# Designing a minibinder against a Burkholderiales thioredoxin domain-containing protein

A loop methionine, flexible and hydrophobic among several arginines, is the most distinctive residue of this site on a thioredoxin domain-containing protein from Burkholderiales. The binder is a helical miniprotein of 93 residues. All structures here are models, and the effects on binding are predicted by scoring those models, not measured.

Target sequence: MLSLCAPLAAALEIVPFSAEALAQAQRADAPIALHFHSKSCGTCRLQAKAFEAMRADTGLALTLLVVDFDEDRETSRAFRVMAPGALIVLRGSVERARLLGVVEPERLRAALRSAL

Starting binder: QENLAGGAGFMSREDFERLAEAAAWYVQQLRRGPRRELRRLIERYNEEELREMMEIAAYFVRLARAQGDEELARLYLEFYRRLARQLRRLRRR

Here is the predicted structure of the unmutated complex.
């Protein structure tokens, strides 16, 4: 009975946003998250640092898609994000959490876990 | 509608709350001092987004003044002015 055994390499995967990655997660009813990032956003840098540290947490097996808030206004509008530093967590097409400006690692982790 | 009647007209309560949270974030950046990066973020808004955020900013100017918080009122007014400047820039085309 190995169907629920998490692989040791299963961890938070942080990659650039692509519409295909999002659509694939939606079709699979899989957990996925969006981080709306801007280089002009200090809170975004703190959030990214926290997410990078979370790669060591093997209990966070989901993909985090990094949306370029400065250049990809289409995706930001689709998710009604008007400021950088937003984290949106989905299971498939269902929004499980939405945070704006939160930098505390434990709050970010709890949001990510809400989709698992 | 444009008068920020809290979801009345064309703005749902959910949309109002999202815009208000974003406006608060921008105001916190202004509290830390003027930043060139903030202008770049505002420049990415389209005309509808600018009008919506201006209505939100105007609402919070009035609310802050009613509460006697003149520092906060000045910050929301500065945010409003930056949005208005960008809107005028878009309309000059």
């Amino acid at each position: 009975m190995l169907s629920l055994c998490a692989p040791l390499a299963a961890a938070l995967e942080i990659v650039p946003f692509s519409a295909e990655a999002l659509a694939q997660a939606q079709r699979a009813d899989a957990p996925i998250a969006l981080h709306f990032h801007s280089k002009s956003c200090g809170t975004c840098r703190l959030q990214a640092k926290a997410f990078e540290a979370m790669r060591a947490d093997t209990g966070l097996a989901l993909t985090l898609l990094v949306v370029d808030f400065d250049e990809d206004r289409e995706t930001s509008r689709a998710f009604r994000v008007m400021a950088p530093g937003a984290l949106i967590v989905l299971r498939g097409s269902v929004e499980r959490a939405r945070l704006l400006g939160v930098v505390e690692p434990e709050r970010l982790r709890a949001a990510l876990r809400s989709a698992l | 509608q444009e008068n920020l009647a809290g979801g009345a007209g064309f703005m749902s309560r959910e949309d109002f709350e999202r815009l208000a949270e974003a406006a608060a974030w921008y105001v916190q950046q202004l509290r830390r001092g003027p930043r060139r990066e903030l202008r770049r973020l505002i420049e990415r808004y389209n005309e509808e987004e600018l009008r919506e955020m201006m209505e939100i900013a105007a609402y919070f100017v009035r609310l802050a003044r009613a509460q006697g918080d003149e520092e906060l009122a000045r910050l929301y007014l500065e945010f409003y002015r930056r949005l208005a400047r960008q809107l005028r820039r878009l309309r000059r085309r």

In the starting model, binder residues Leu19, Ala22, Tyr45, Glu49 and Met53 gather around that methionine, target Met82. Binder Trp25 lies against target Ala83 and Pro84, and binder Leu41 against target Phe69 and Pro84. Salt bridges join binder Asp15 to target Arg80, and binder Glu49 to target Arg73 and Arg77.

Every mutation is in the binder. Each trial is built on and compared with the baseline, the best design up to that point.

## Trial 1: p.Arg18Gly and p.Ala22Glu

Together, p.Arg18Gly and p.Ala22Glu are predicted to destabilize the complex severely. In the binder's first helix, Arg18 rests against target Arg98, near the like charge of Arg80, while Ala22 touches target Met82. The variant cannot be placed reliably, so its contacts are unknown. Glycine removes a side chain and tends to weaken helices, and glutamate brings charge to a hydrophobic spot. Either could be responsible.

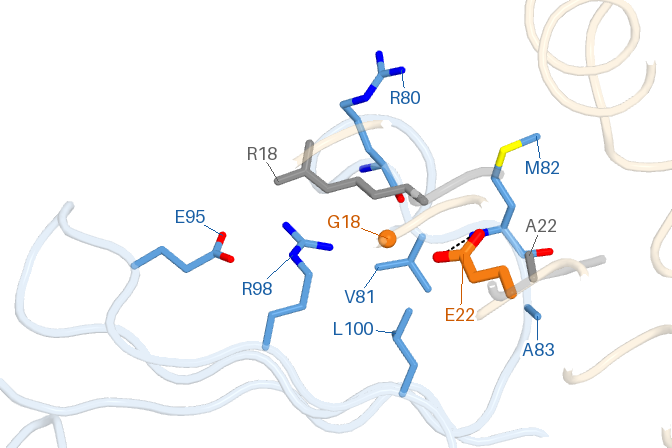
Mutations p.Arg18Gly and p.Ala22Glu near target Arg80, Met82 and Arg98, with old side chains gray, new ones orange and target residues blue. The close-ups each come from a single predicted structure, whose polar contacts are dashed; the text follows the consensus of the predictions, so the two can differ.

## Trial 2: p.Asp15Tyr and p.Glu21Ser

With p.Asp15Tyr and p.Glu21Ser, predicted affinity is lower. Binder Asp15 forms a salt bridge with target Arg80, whereas tyrosine can only lean against it. Position 21, also in the first helix, just grazes target Leu100 as either residue. A new salt bridge from binder Arg18 to target Glu95 does not make up the difference. The lost charge pair at Arg80 is the likelier cause, though it is not tested alone.

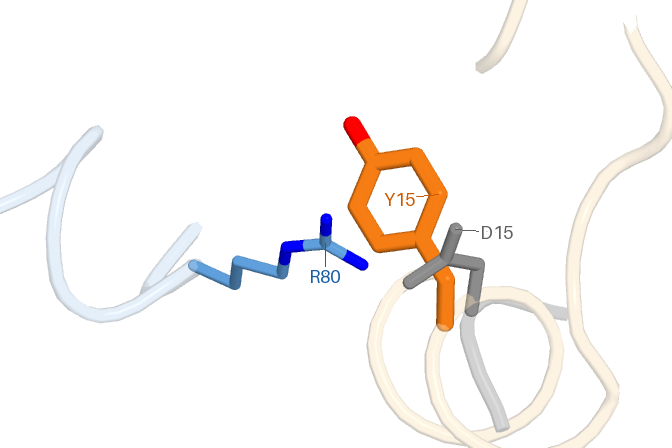
Mutation p.Asp15Tyr beside target Arg80.

## Trial 3: p.Leu19Tyr

The single mutation p.Leu19Tyr is inferior by the score. Leu19 reaches from the binder's first helix to target Met82, and with tyrosine there the model settles on no dependable binding mode. A larger, rigid ring probably fits against the methionine less well than leucine does.

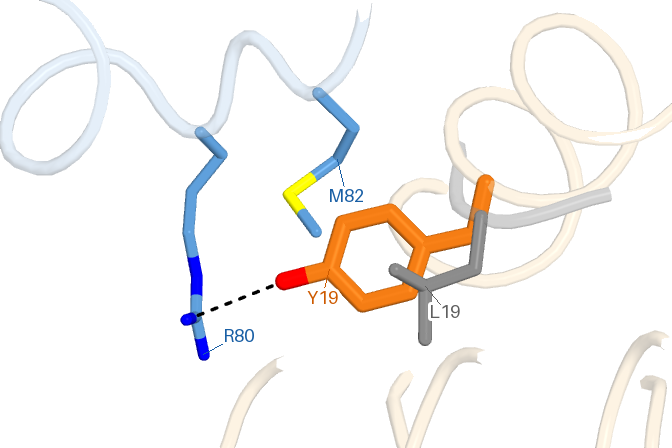
Mutation p.Leu19Tyr near target Arg80 and Met82.

## Trial 4: p.Asp15Ala and p.Glu49Asn

Combining p.Asp15Ala with p.Glu49Asn gives much lower predicted affinity. In the baseline, binder Asp15 pairs with target Arg80, and Glu49, in the binder's third helix, pairs with target Arg73 and Arg77 while touching Met82. Both replacements are shorter and neutral, and no trustworthy pose emerges. Removing acids that face an arginine-rich surface is a plausible explanation, but their shares cannot be separated.

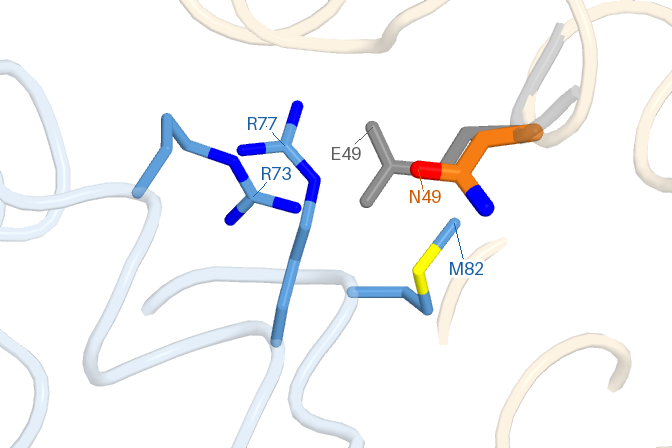
Mutation p.Glu49Asn, with the variant laid onto the baseline's pose, near target Arg73, Arg77 and Met82.

## Trial 5: p.Asp15Gln and p.Leu19Phe

The pair p.Asp15Gln and p.Leu19Phe is predicted to destabilize the complex. Binder Gln15 hardly reaches target Arg80, so the salt bridge is gone. Phe19 still meets target Met82, but binder Tyr26 loses its hydrogen bond to the Met82 backbone and its contact with Ala83. Both mutations echo earlier setbacks, a neutral residue at 15 and a ring at 19, and either may contribute.

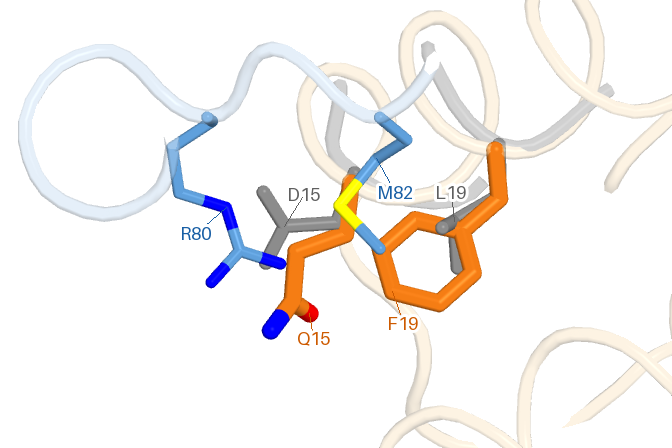
Mutations p.Asp15Gln and p.Leu19Phe beside target Arg80 and Met82.

## Trial 6: p.Glu14Arg and p.Ala22Thr

Predicted affinity is higher with p.Glu14Arg and p.Ala22Thr. Binder Glu14 has no lasting contact, and arginine there only brushes target Glu95. Thr22 keeps alanine's contact with target Met82 while offering a slightly larger surface.

Along the same helix, binder Arg18 gains a salt bridge to target Glu95 and no longer crowds Arg80, while binder Glu21 and Trp25 settle against target Leu100. Trp25 gives up target Pro84, and binder Tyr26 loses its hydrogen bond. The helix may sit better against the target's strands, though neither mutation can be credited alone. Both enter the baseline.

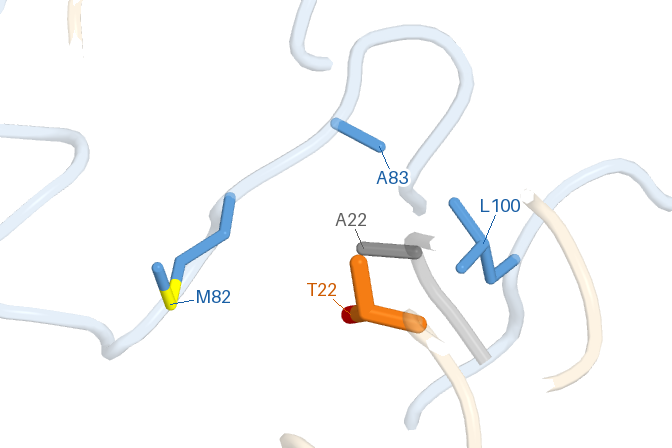
Mutation p.Ala22Thr near target Met82, Ala83 and Leu100.

## Trial 7: p.Arg14Glu and p.Tyr45Phe

Applying p.Arg14Glu and p.Tyr45Phe leaves the score essentially unchanged. The reversion at 14 removes a faint contact with target Glu95. Binder Tyr45, in the loop after the second helix, both touches target Met82 and hydrogen-bonds to its backbone. Phenylalanine keeps only the packing, but binder Tyr26 regains its own bond to that backbone, perhaps compensating. Unless the mutations offset each other, neither the arginine nor the hydroxyl matters much in this design. The baseline keeps Arg14 and Tyr45.

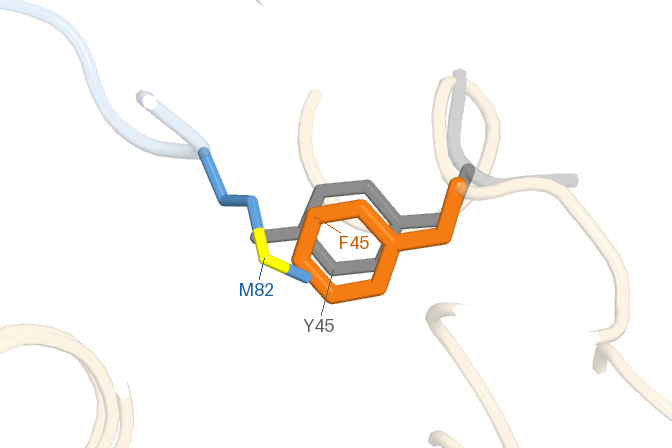
Mutation p.Tyr45Phe beside target Met82.

## Trial 8: p.Glu21Asp and p.Leu41Gln

A design carrying p.Glu21Asp and p.Leu41Gln is far inferior by the score. The shorter Asp21 scarcely reaches target Leu100. In the binder's second helix, Leu41 fits against target Phe69 and Ala83, whereas polar Gln41 contacts Pro84 instead. The salt bridge from binder Arg18 to target Glu95 also disappears. Poorer hydrophobic packing at either position could explain the drop.

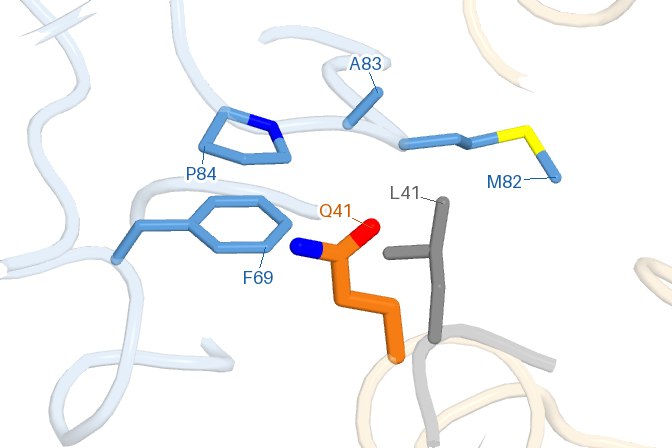
Mutation p.Leu41Gln near target Phe69, Met82, Ala83 and Pro84.

## Trial 9: p.Glu21Ser and p.Leu41Met

Mutations p.Glu21Ser and p.Leu41Met lower predicted affinity sharply. Binder Ser21 retains only a trace of the contact with target Leu100, and Met41 keeps target Ala83 but loses Phe69. Methionine is hydrophobic, so leucine's branched shape may matter as well as its lack of polarity. Again, the shortened side chain at 21 may share the blame.

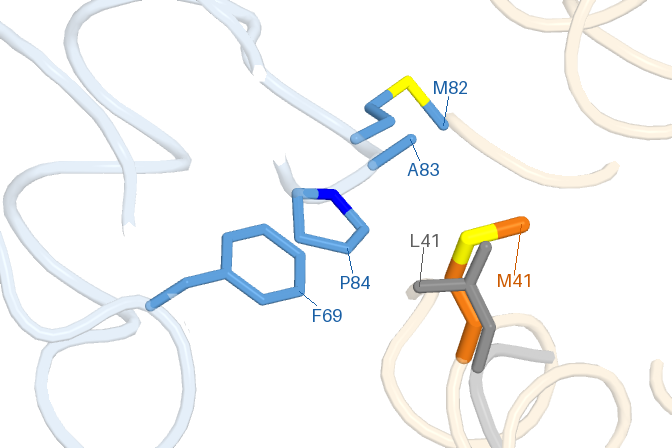
Mutation p.Leu41Met near target Phe69, Met82, Ala83 and Pro84.

## Trial 10: p.Arg18Lys and p.Leu19Glu

Introducing p.Arg18Lys and p.Leu19Glu is predicted to destabilize the complex greatly. The baseline's Arg18 bridges to target Glu95 and lies along Arg98, and its Leu19 covers target Met82. The variant's position on the target is too uncertain to assign contacts. Lysine preserves the charge at 18, so the stronger suspect is glutamate, which puts a carboxylate against the methionine.

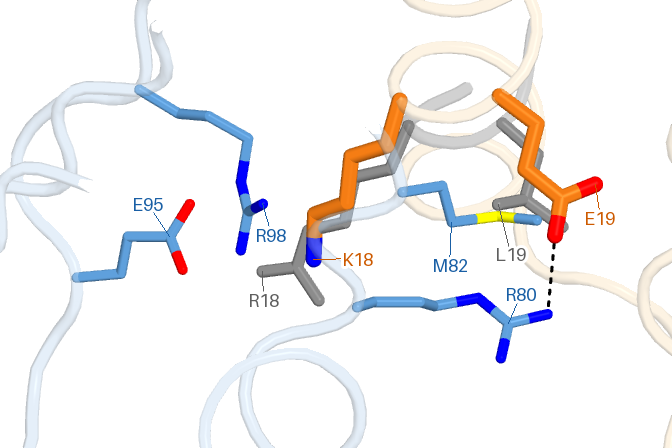
Mutations p.Arg18Lys and p.Leu19Glu near target Arg80, Met82, Glu95 and Arg98.

## Trial 11: p.Arg18Ile and p.Ala64Glu

The combination of p.Arg18Ile and p.Ala64Glu is superior by the score. Binder Ile18 packs against target Arg98 without arginine's charge repulsion. It cannot pair with target Glu95, but binder Arg14 takes over that salt bridge, itself coming near Arg98. Binder Trp25 also recovers target Pro84, while Leu41 loses Ala83.

Position 64, in the third helix, has no persistent target contact before or after. The contacts therefore point toward position 18, although an indirect effect of Glu64 remains possible. Both mutations are carried forward.

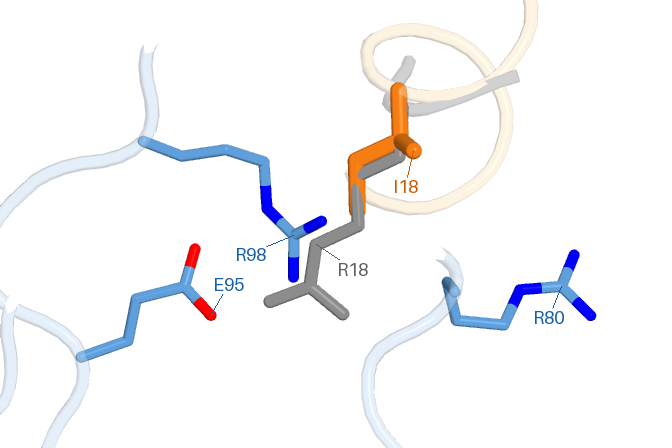
Mutation p.Arg18Ile near target Arg80, Glu95 and Arg98.

## Trial 12: p.Arg93Gln

With p.Arg93Gln, predicted affinity stays about level. This is the binder's last residue, and neither side chain engages the target steadily, so little effect is expected. The baseline retains Arg93.

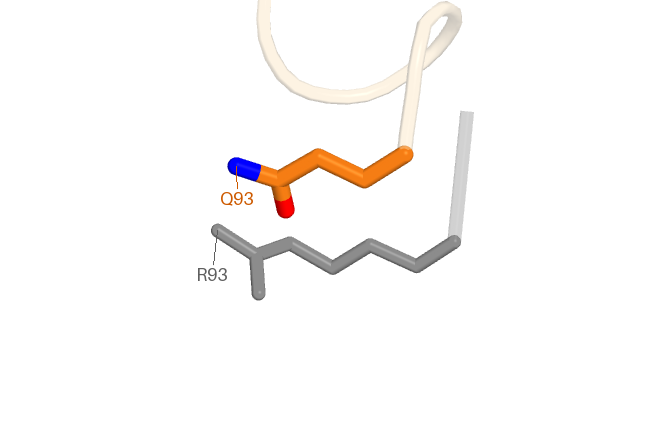
Mutation p.Arg93Gln, with no target residue close enough to be drawn.

## Trial 13: p.Arg14Phe

On its own, p.Arg14Phe is predicted to destabilize the complex. Phenylalanine trades the salt bridge with target Glu95 for packing against Arg98. Binder Glu21 and Trp25 also lose target Leu100, and binder Tyr26 loses its bond to the Met82 backbone. Position 14 tolerated glutamate in trial 7, when Arg18 was available to pair with Glu95. With Ile18 in place, the charge at 14 may matter more, or the ring may simply displace the helix.

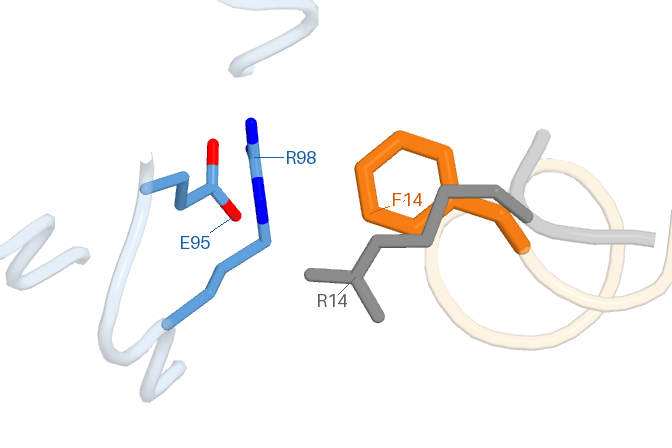
Mutation p.Arg14Phe beside target Glu95 and Arg98.

## Trial 14: p.Ile18Leu and p.Glu49Lys

Predicted affinity is far lower after p.Ile18Leu and p.Glu49Lys. In the baseline, binder Ile18 touches target Arg98, and binder Glu49 pairs with target Arg77 and touches Met82. The variant yields no convincing bound arrangement. Leucine is a modest change of shape, whereas lysine reverses a charge beside the target's arginines. Repulsion is the more natural explanation, consistent with trial 4, though unproven.

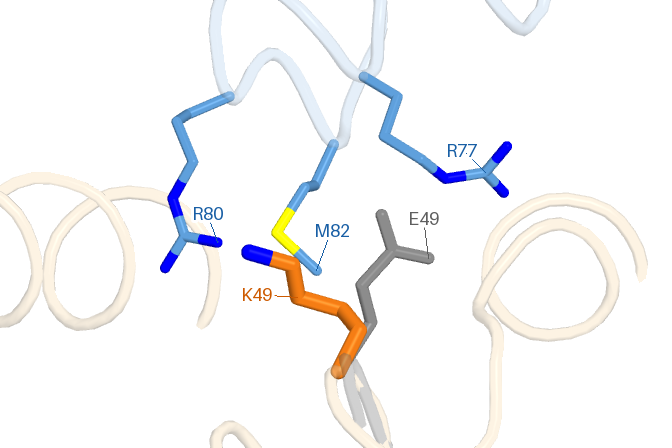
Mutation p.Glu49Lys, with the variant laid onto the baseline's pose, near target Arg77, Arg80 and Met82.

## Trial 15: p.Met53Leu

The mutation p.Met53Leu is predicted to stabilize the complex. Both residues reach target Met82 from the binder's third helix. With leucine, binder Ile18 adds a contact with target Arg80, binder Leu41 shifts from target Pro84 to Ala83, and binder Tyr26 loses its hydrogen bond. The gain belongs to this mutation alone, perhaps because leucine, being less flexible, gives the target's methionine a firmer seat. Leu53 joins the baseline.

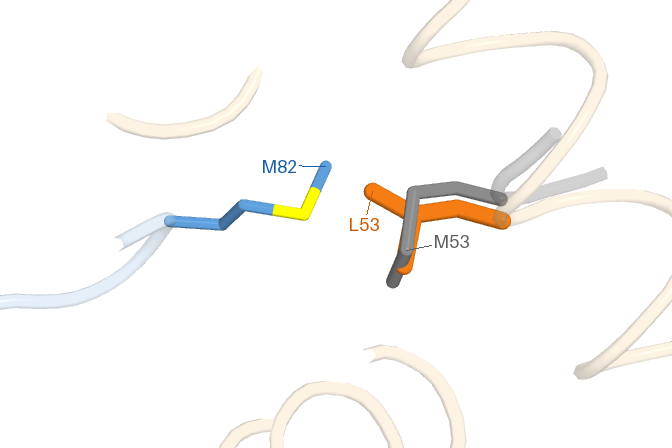
Mutation p.Met53Leu beside target Met82.

## Trial 16: p.Ile18Ala and p.Leu41Val

With p.Ile18Ala and p.Leu41Val, the design is markedly inferior by the score. Binder Ala18 loses target Arg98 and only skims Arg80. Val41 meets target Pro84 instead of Phe69 and Ala83, and a backbone hydrogen bond between binder Arg44 and target Arg77 is lost. Both side chains shrink, probably leaving gaps. Every replacement of Leu41 has lost Phe69, though each comes with a second mutation.

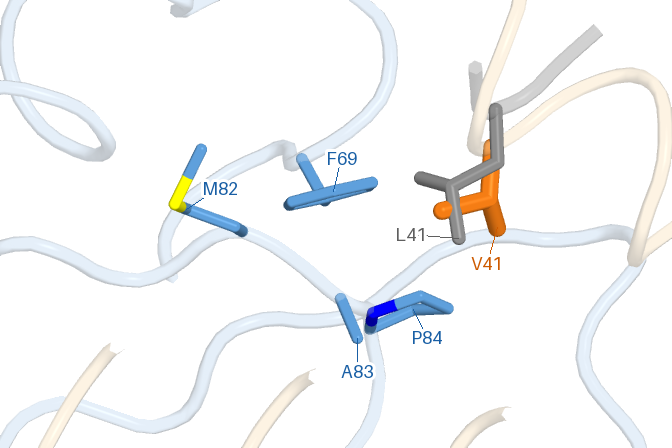
Mutation p.Leu41Val near target Phe69, Met82, Ala83 and Pro84.

## Trial 17: p.Tyr45Leu

No appreciable change in predicted affinity follows p.Tyr45Leu. Leucine keeps the packing against target Met82 but cannot make tyrosine's hydrogen bond, and binder Thr22 slips off the methionine. As in trial 7, binder Tyr26 bonds to the Met82 backbone instead. Hydrophobic contact seems sufficient at 45, at least with Tyr26 available. Tyr45 stays in the baseline.

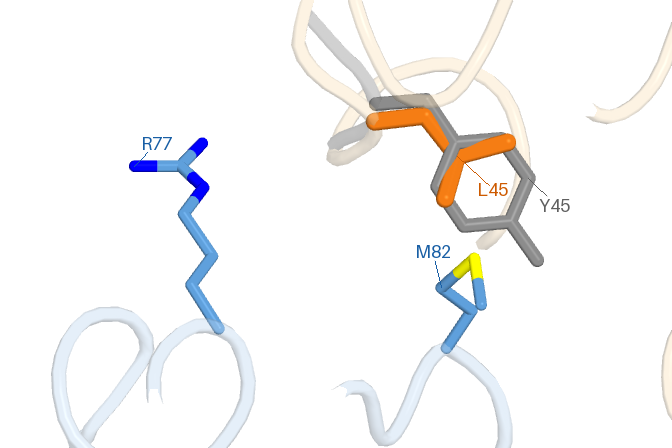
Mutation p.Tyr45Leu near target Arg77 and Met82.

## Trial 18: p.Arg14Lys

By the score, p.Arg14Lys is about equal to the baseline. Lysine preserves both the salt bridge with target Glu95 and the proximity to Arg98, suggesting that either basic residue serves. Arg14 is kept.

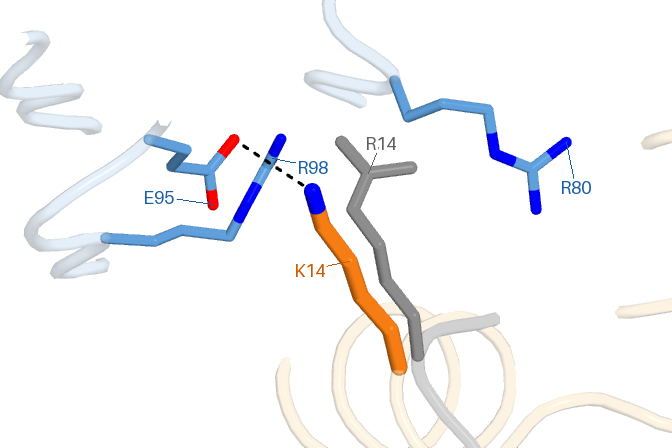
Mutation p.Arg14Lys near target Arg80, Glu95 and Arg98.

## The final design

The best design is the one from trial 15, carrying p.Glu14Arg, p.Arg18Ile, p.Ala22Thr, p.Met53Leu and p.Ala64Glu. It is far superior to the start by the score, and its interface is modelled with confidence.

Final binder: QENLAGGAGFMSRRDFEILAETAAWYVQQLRRGPRRELRRLIERYNEEELRELMEIAAYFVRLERAQGDEELARLYLEFYRRLARQLRRLRRR

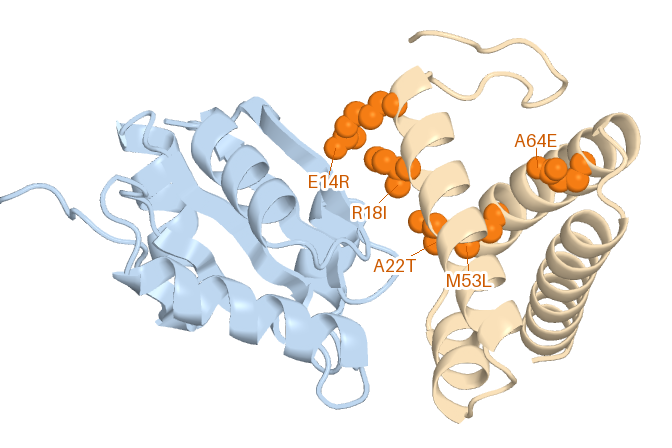
The whole final complex, with the target pale blue, the binder pale orange and side chains that differ from the start as orange spheres.

## What this target wants from a binder

The predictions favor close, mostly hydrophobic packing around target Met82: leucine at binder positions 19 and 53, threonine at 22, and tyrosine, phenylalanine or leucine at 45. Beside it, they favor binder Leu41 against target Phe69 and Ala83, with binder Trp25 spanning Ala83, Pro84 and Leu100, and binder Glu21 also reaching Leu100.

Around this core, the favored design matches charges. Binder Asp15 and Glu52 pair with target Arg80, binder Glu49 with Arg77, and arginine or lysine at 14 with Glu95. Isoleucine at 18 packs against target Arg80 and Arg98 without repelling them.

The predictions argue against aromatic rings at 14 or 19, acids at 19 or 22, neutralizing Asp15, neutralizing or reversing Glu49, shortening 18 or 21, and replacing Leu41. Apart from the rings, these cautions rest on paired mutations, so their individual weights are uncertain.